# Nanobody design against ribosome-binding factor A

The target is ribosome-binding factor A from Pseudomonadota.

Target sequence: MPKDYSRTQRVADQIQRELAVLIETEVKDPRVGRITITGVEVTRDYSHAKIYYTSLGNKEDRVAIEEGLQHASGFLRSQLSSRIRLRVIPQLHFIYDESVERGLYLSQLIDKATGKI

Starting nanobody, numbered sequentially rather than by an antibody scheme: QVQLVESGGGLVQPGGSLRLSCAASGFTIRFYLINWVRQPPGKGLEWVSDIYMGTGFATYADSVEGRFTIIRDNDKKMVYLQMTSLKTEDTAVYYCARGSFRRHSPDGLALLDYEGQGTQVTVSS

A model of the two together, with the target as the first chain:
């Protein structure tokens, strides 16, 4: 039922769209490589957001990307304030999305948790 | 090799307190969410709390908010769960796990891994 999205989900979707554009077009920090925003979660009071992202690269690139995104977070938050009509713009927490690397581990976790076979 | 090792479980009375520990190794901890999940007797896994190791931002399940506190120590590569006002419903095996639990993906996956055997918490009079 897509039309039944909560307000927090609508805001999270809007943040995801706007951040994708801002990171592509406005962030010039050389530590930020090519990243993709894969999801956004916002707290119910809109004070904080988890911003999930992926990138192509090795572990060394991840350090630099994370540092670049944390450095850019204040700028990105300021740019969001001009693009999204919220009373409070959330503080941004950039979190690497493990889903590409995690694929088959979930099967193992389910088997262990169910204790079963 | 990624390892997460839980400890600190035990038997406590209702209203009591207990602190669980999670020792992490084999990965760069600051990039990850670390989670506590629990399995009550005869039931499935229930997500409890997470903390983003990069900023220290923590979130909680409604059932534990106000009673449990998740705490990081990046220098020691430790995550703790400080539990207070314990109830019999909190009886479970507690696991720590790396990754994200995405509450907005109804047909999506819990993106967690864990490496330990868990630590038993029993709350009874």
């Amino acid at each position: 039922m897509p039309k039944d999205y909560s307000r927090t989900q609508r805001v999270a979707d809007q943040i995801q769209r706007e951040l994708a554009v801002l990171i592509e077009t406005e962030v010039k920090d050389p530590r930020v490589g090519r990243i993709t925003i894969t999801g956004v979660e916002v707290t119910r009071d809109y004070s904080h957001a988890k911003i999930y992202y992926t990138s192509l690269g090795n572990k060394e690139d991840r350090v630099a990307i994370e540092e670049g995104l944390q450095h850019a977070s204040g700028f990105l938050r300021s740019q969001l304030s001009s693009r999204i009509r919220l009373r409070v713009i959330p503080q941004l927490h950039f979190i690497y999305d493990e889903s590409v690397e995690r694929g088959l581990y979930l099967s193992q976790l389910i088997d262990k948790a169910t204790g079963k076979i | 090799q990624v390892q997460l090792v839980e400890s600190g479980g035990g038997l406590v009375q209702p209203g009591g307190s207990l602190r669980l520990s999670c020792a992490a190794s084999g990965f760069t901890i600051r990039f990850y969410l670390i989670n506590w999940v629990r399995q009550p007797p005869g039931k499935g896994l229930e997500w409890v709390s997470d903390i983003y190791m990069g900023t220290g931002f923590a979130t909680y399940a409604d059932s534990v908010e106000g009673r449990f506190t998740i705490i990081r120590d990046n220098d020691k590569k430790m995550v703790y769960l400080q539990m207070t006002s314990l109830k019999t419903e909190d009886t479970a095996v507690y696991y720590c796990a790396r990754g994200s639990f995405r509450r907005h993906s109804p047909d999506g996956l819990a993106l967690l891994d864990y490496e330990g055997q868990g630590t038993q918490v029993t709350v009874s009079s």

All structures and outcomes here are computed predictions, and none has been checked by experiment.

## 1. Phe57Trp

In silico, Phe57Trp should greatly lower affinity for the target. Binder Phe57 rests against target His48, Lys50 and His93, whereas the tryptophan design cannot be placed on the target with confidence. The larger ring may not fit this site. The starting design remains the template.

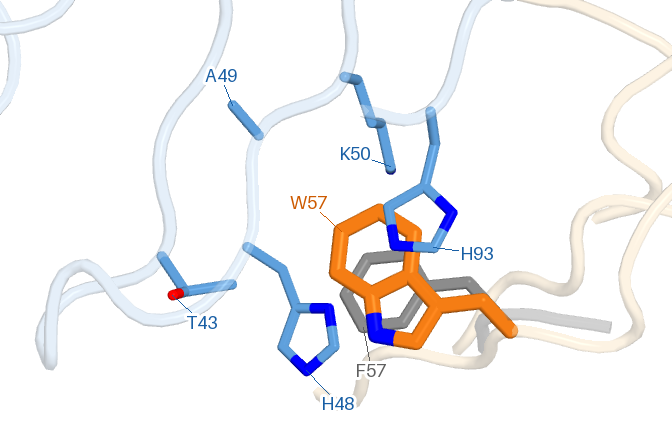
Phe57Trp, with the old side chain in gray, the new one in orange and target residues, including His48, Lys50 and His93, in blue. Throughout, dashed lines are the polar contacts of just the one model drawn; the text goes by what most predictions agree on, which may be fewer bonds.

## 2. Phe31Leu

Phe31Leu is predicted to improve binding. Leucine meets the same target helix residues as phenylalanine: Arg62, Val63 and Glu66. The contacts alone do not explain the gain, though a smaller, branched side chain may fit more comfortably. This design becomes the template.

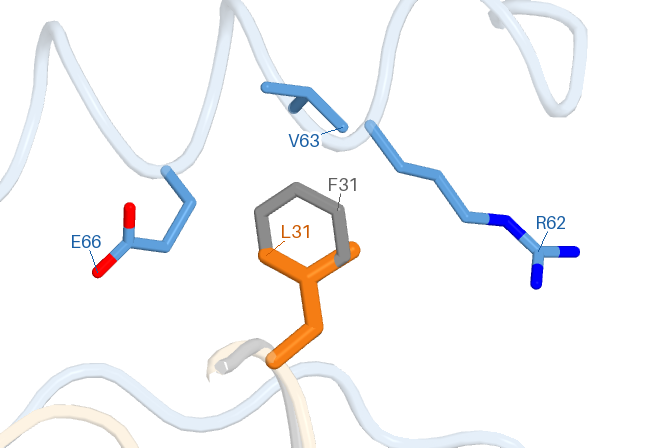
Phe31Leu beside target Arg62, Val63 and Glu66.

## 3. Arg102Asn and Leu112Lys

Versus the template, the design with Arg102Asn and Leu112Lys is predicted to bind about equally well. Binder Arg102 hydrogen-bonds to the target's Thr38 backbone, lies against its Tyr52 and forms a salt bridge with its Asp97; asparagine only grazes target Glu41. Binder Lys112 loses leucine's faint contact with target Arg102 and Leu109. The binder also shifts, which may offset these losses. Neither substitution is kept.

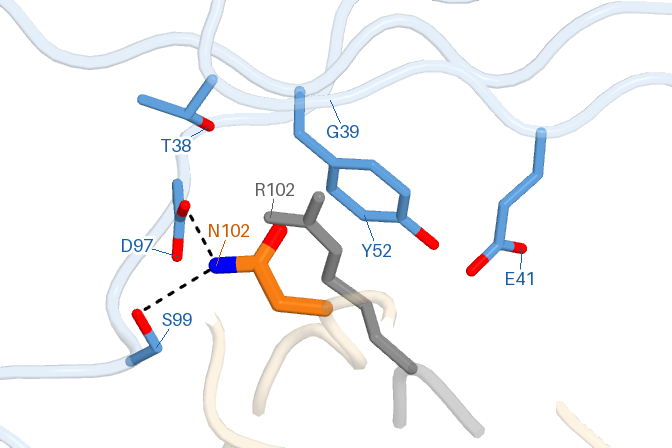
Arg102Asn near target Thr38, Glu41, Tyr52 and Asp97.

## 4. Phe101Leu

For Phe101Leu, the computed binding verdict is favorable. Binder Phe101 has no stable target contact, while leucine settles against target Ser99. Next door, binder Ser100 gains hydrogen bonds to the backbone of target Tyr96 and Glu98, although binder Tyr32 loses its hydrogen bond to that glutamate. Leucine may let the loop sit closer. It joins the template.

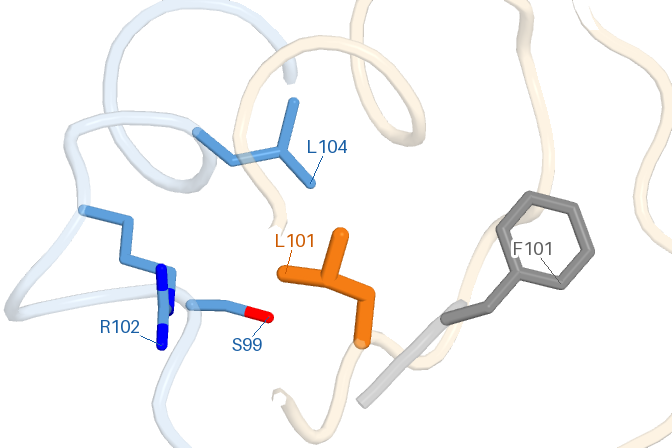
Phe101Leu near target Ser99, Arg102 and Leu104, with the old binder overlaid on the new pose.

## 5. Asp113Gln

In silico, Asp113Gln should leave affinity about the same. Glutamine gives up aspartate's salt bridge to target Arg102, but that arginine also no longer sits close to binder Arg98. Lost attraction and relieved repulsion may cancel. The template keeps Asp113.

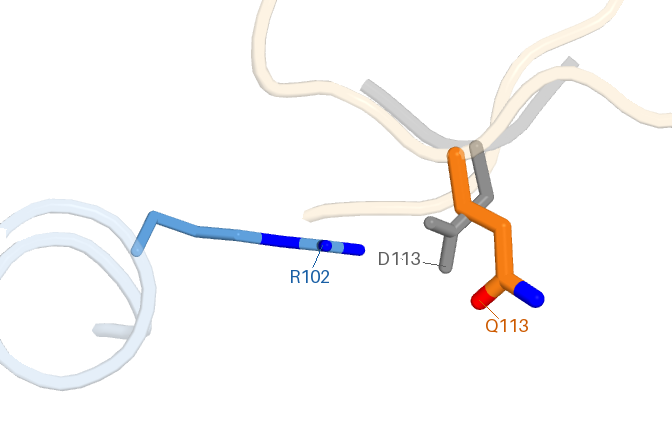
Asp113Gln beside target Arg102.

## 6. Tyr52Phe

Tyr52Phe has essentially no effect on predicted binding. Removing the hydroxyl removes hydrogen bonds to target Glu66 and the target's Phe94 backbone, while the ring stays against target Ile95. Those bonds may add little, since polar groups must shed water to form them. Binder Arg98 also parts from target Arg102, which could compensate. The template is unchanged.

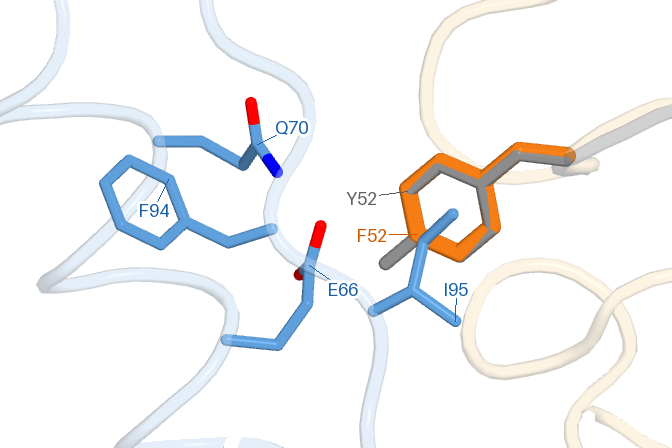
Tyr52Phe with target Glu66, Phe94 and Ile95.

## 7. Thr55Ser

Compared with the template, Thr55Ser is expected to give a similarly good binder. Serine preserves the hydrogen bond to target His93 but loses threonine's packing there, while binder Leu111 gains contact with target Arg102. The methyl group appears dispensable. The template retains Thr55.

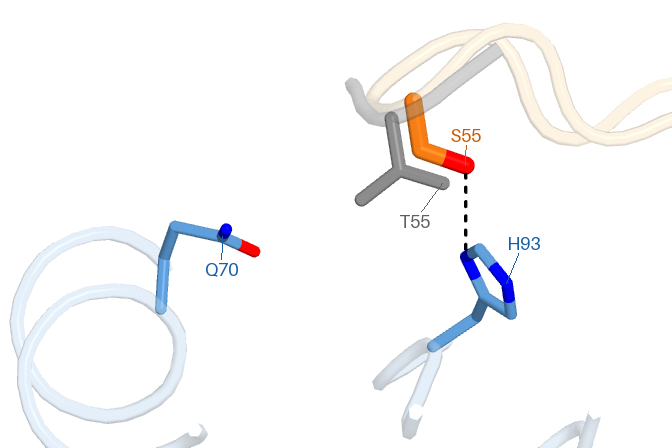
Thr55Ser beside target Gln70 and His93.

## 8. Tyr52Leu

Looking at Tyr52Leu, the modelled binding verdict is neutral. Leucine lacks tyrosine's hydrogen bonds but still covers target Ile95 and also reaches target His93. Binder Tyr32 loses contact with target Glu98. Nonpolar bulk seems sufficient at binder position 52, even without a ring. The substitution is not carried forward.

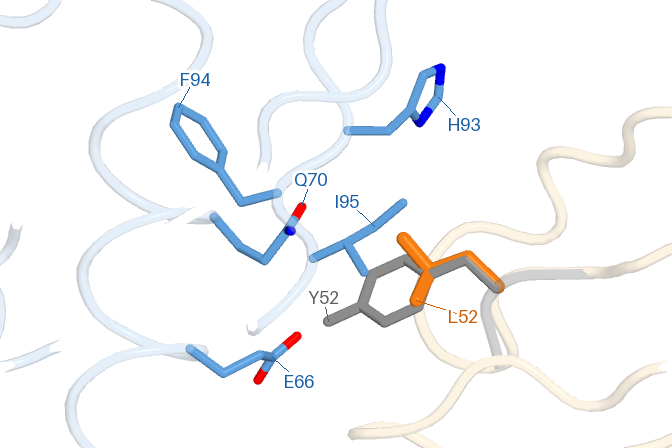
Tyr52Leu among target Glu66, His93, Phe94 and Ile95.

## 9. Tyr52Phe and Arg102Tyr

In silico, Tyr52Phe with Arg102Tyr should not appreciably alter affinity. Binder Phe52 trades hydrogen bonds for broader contact along target His93, Phe94 and Ile95. Binder Tyr102 stays against target Tyr52 and hydrogen-bonds to target Thr38 and Asp97.

As the binder repositions, its Leu31 and Tyr32 gain hydrogen bonds to target Tyr96 and Arg62, respectively, while its Ser100 loses those to the target backbone. The exchanges appear to balance, and the template stands.

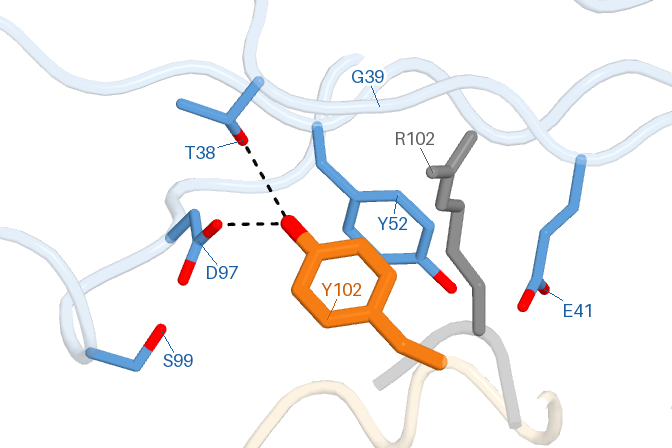
Arg102Tyr near target Thr38, Tyr52 and Asp97, with the old binder overlaid on the new pose.

## 10. Tyr52Phe and Gly108Ala

Together, Tyr52Phe and Gly108Ala improve predicted binding. Binder Phe52 again lacks the hydroxyl's bonds and lies against target Phe94 and Ile95. Binder Ala108 brushes target Leu104, where glycine makes no lasting contact, and the binder's Ser100 backbone gains a further hydrogen bond to target Glu98.

Because Tyr52Phe alone is neutral on this template, the gain points to Ala108, at least in this pairing. Alanine may steady the loop by restricting its backbone. Both substitutions enter the template.

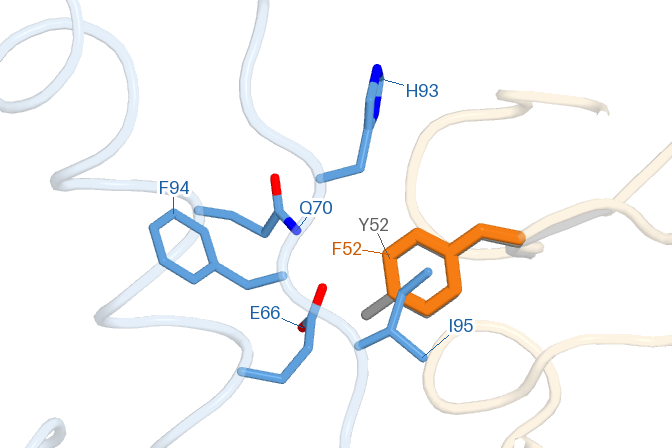
Tyr52Phe with target Glu66, His93, Phe94 and Ile95.

## 11. Leu111Glu

Versus the template, the Leu111Glu design is predicted to be the weaker binder. Binder Leu111 nestles against target Leu104 and hydrogen-bonds through its backbone to target Arg102. Glutamate replaces these contacts with a salt bridge to that arginine. Binder Ser100 also loses its backbone pairing with target Glu98, and binder Leu101 leaves target Ser99. The new charge pair apparently cannot repay the losses, so Leu111 stays.

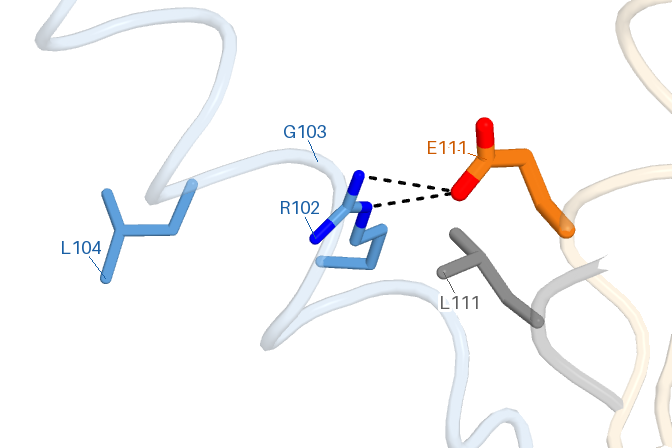
Leu111Glu beside target Arg102, Gly103 and Leu104.

## 12. Thr59Ile and Leu101Phe

For Thr59Ile with Leu101Phe, the predicted effect on binding is unfavorable. Isoleucine still touches target Lys50 but loses threonine's hydrogen bond to it. Phenylalanine keeps leucine's contacts with target Ser99 and Arg102 and adds target Glu98. This design alone cannot separate their effects, and neither is kept.

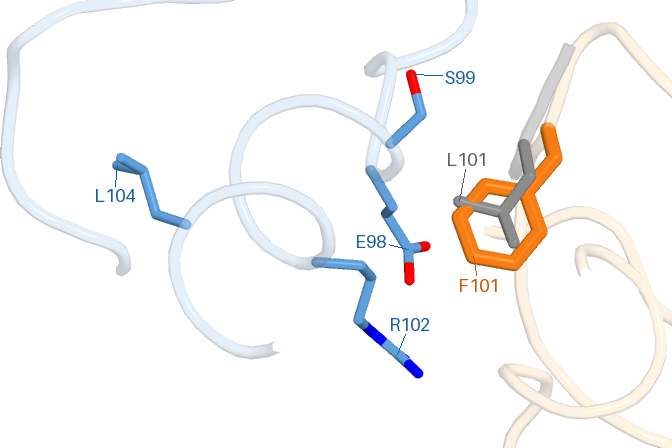
Leu101Phe near target Glu98, Ser99 and Arg102.

## 13. Thr59Ile

In silico, Thr59Ile alone should lower affinity. The hydrogen bond to target Lys50 disappears and, as in the previous design, binder Arg102 loses contact with target Asp97. A charged lysine probably prefers a hydroxyl neighbor to a hydrocarbon, which could also account for the paired result. The template keeps Thr59.

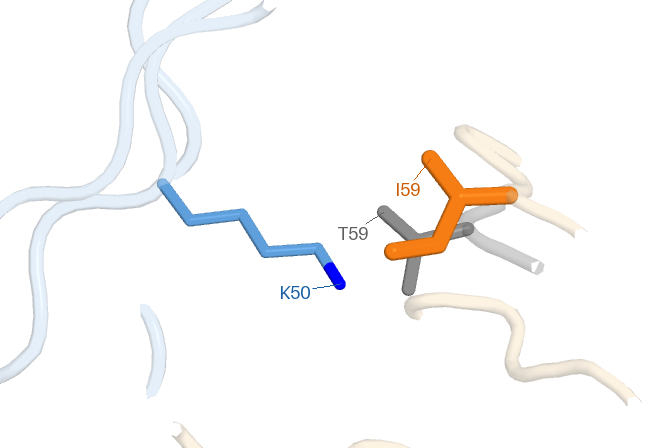
Thr59Ile beside target Lys50.

## 14. Leu111Trp

Leu111Trp weakens modelled binding. The backbone hydrogen bond to target Arg102 survives, but contact with target Leu104 does not. Binder Ser100 loses its hydrogen bonds to target Glu98, and binder Leu101 separates from target Arg102. The bulky ring may displace the loop, suggesting that hydrophobicity alone is not enough. The template is unchanged.

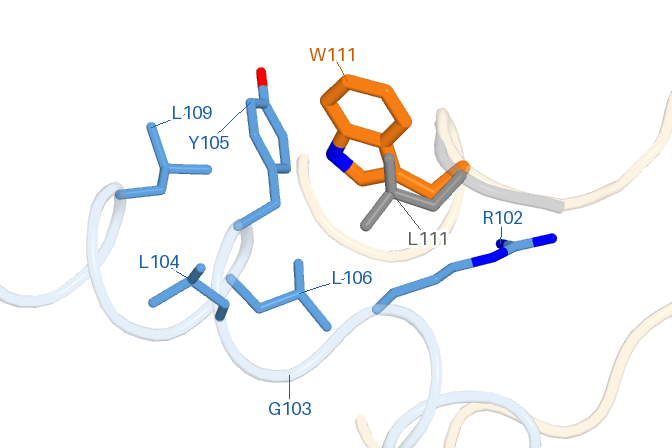
Leu111Trp among target Arg102, Leu104, Tyr105 and Leu106.

## 15. Leu31Phe

Against the template, the Leu31Phe reversion is expected to bind more weakly. Phenylalanine keeps contact with target Val63 and Glu66 but loses leucine's contact with target Arg62. This agrees with design 2 and suggests that leucine better matches the helix surface. Leu31 stays.

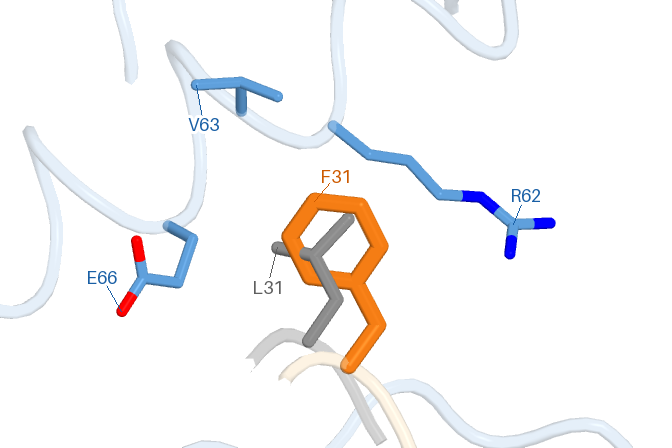
Leu31Phe beside target Arg62, Val63 and Glu66.

## 16. Leu111Thr

Looking at Leu111Thr, the computed binding verdict is unfavorable. Threonine retains the backbone hydrogen bond to target Arg102 but loses target Leu104, perhaps because it is shorter and more polar. Binder Ser100 again loses its backbone pairing with target Glu98. New hydrogen bonds from binder Leu31 and Tyr32 to target Tyr96 and Arg62 apparently do not compensate. The template stands.

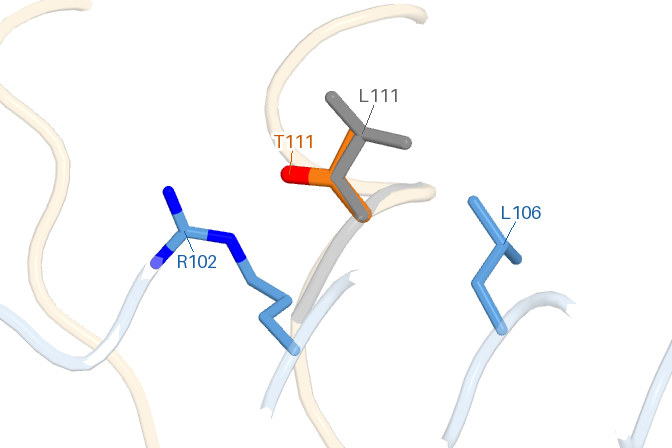
Leu111Thr near target Arg102 and Leu106, with the old binder overlaid on the new pose.

## 17. Ser100Pro and Leu101Phe

In silico, Ser100Pro with Leu101Phe should leave affinity roughly unchanged. Proline, which has no backbone NH, loses serine's hydrogen bonds to target Glu98 and instead leans on target Tyr52 and Asp97. Phenylalanine leaves target Ser99 and Arg102, only skimming target Glu41 and Tyr52. Binder Leu31 and Tyr32 gain hydrogen bonds to target Tyr96 and Arg62, which together with proline's packing may offset the losses. Neither substitution is kept.

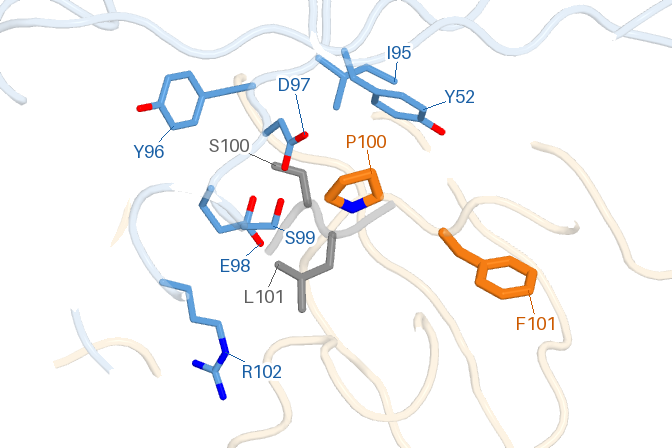
Ser100Pro and Leu101Phe near target Tyr52, Asp97, Glu98, Ser99 and Arg102.

## Final design

The best design is design 10, which carries Phe31Leu, Tyr52Phe, Phe101Leu and Gly108Ala and is predicted to bind far better than the starting nanobody.

Final sequence: QVQLVESGGGLVQPGGSLRLSCAASGFTIRLYLINWVRQPPGKGLEWVSDIFMGTGFATYADSVEGRFTIIRDNDKKMVYLQMTSLKTEDTAVYYCARGSLRRHSPDALALLDYEGQGTQVTVSS

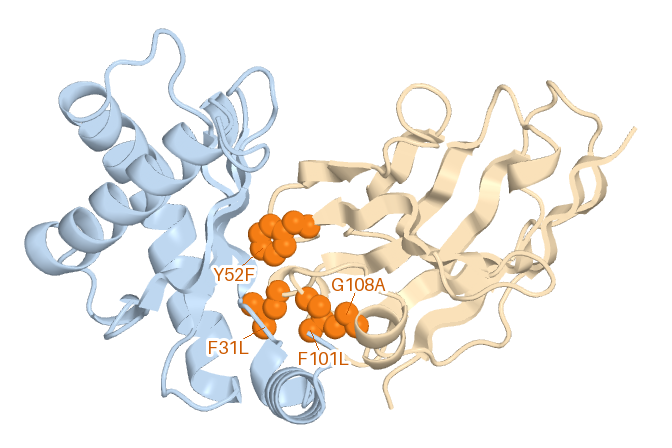
The final complex, with the target in pale blue, the binder in pale orange and the substituted side chains as orange spheres.

## What the target wants from a binder

Along the target's strands, the predictions favor nonpolar contact with polar partners for target Lys50. Binder Phe57 covers target Thr43, His48, Lys50 and His93, while binder Asp50 and Thr59 engage the lysine's charged end. Binder Leu33 and Phe52 cover target Ile95, with tyrosine or leucine also tolerated at position 52. Either threonine or serine at binder position 55 hydrogen-bonds to target His93.

Around the strands, the predictions favor moderately sized aliphatic side chains: binder Leu31 against the helix bearing target Val63, binder Leu101 against target Ser99 and Arg102, and binder Leu111 against target Leu104. Alanine appears preferable to glycine at binder position 108. The salt bridges seen for binder Arg102 and Asp113 seem replaceable.

The predictions argue against tryptophan at binder position 57, phenylalanine at 31, isoleucine at 59, and glutamate, tryptophan or threonine at 111. At these sites, a well-fitting shape and a hydroxyl beside target Lys50 appear to matter more than added bulk or charge.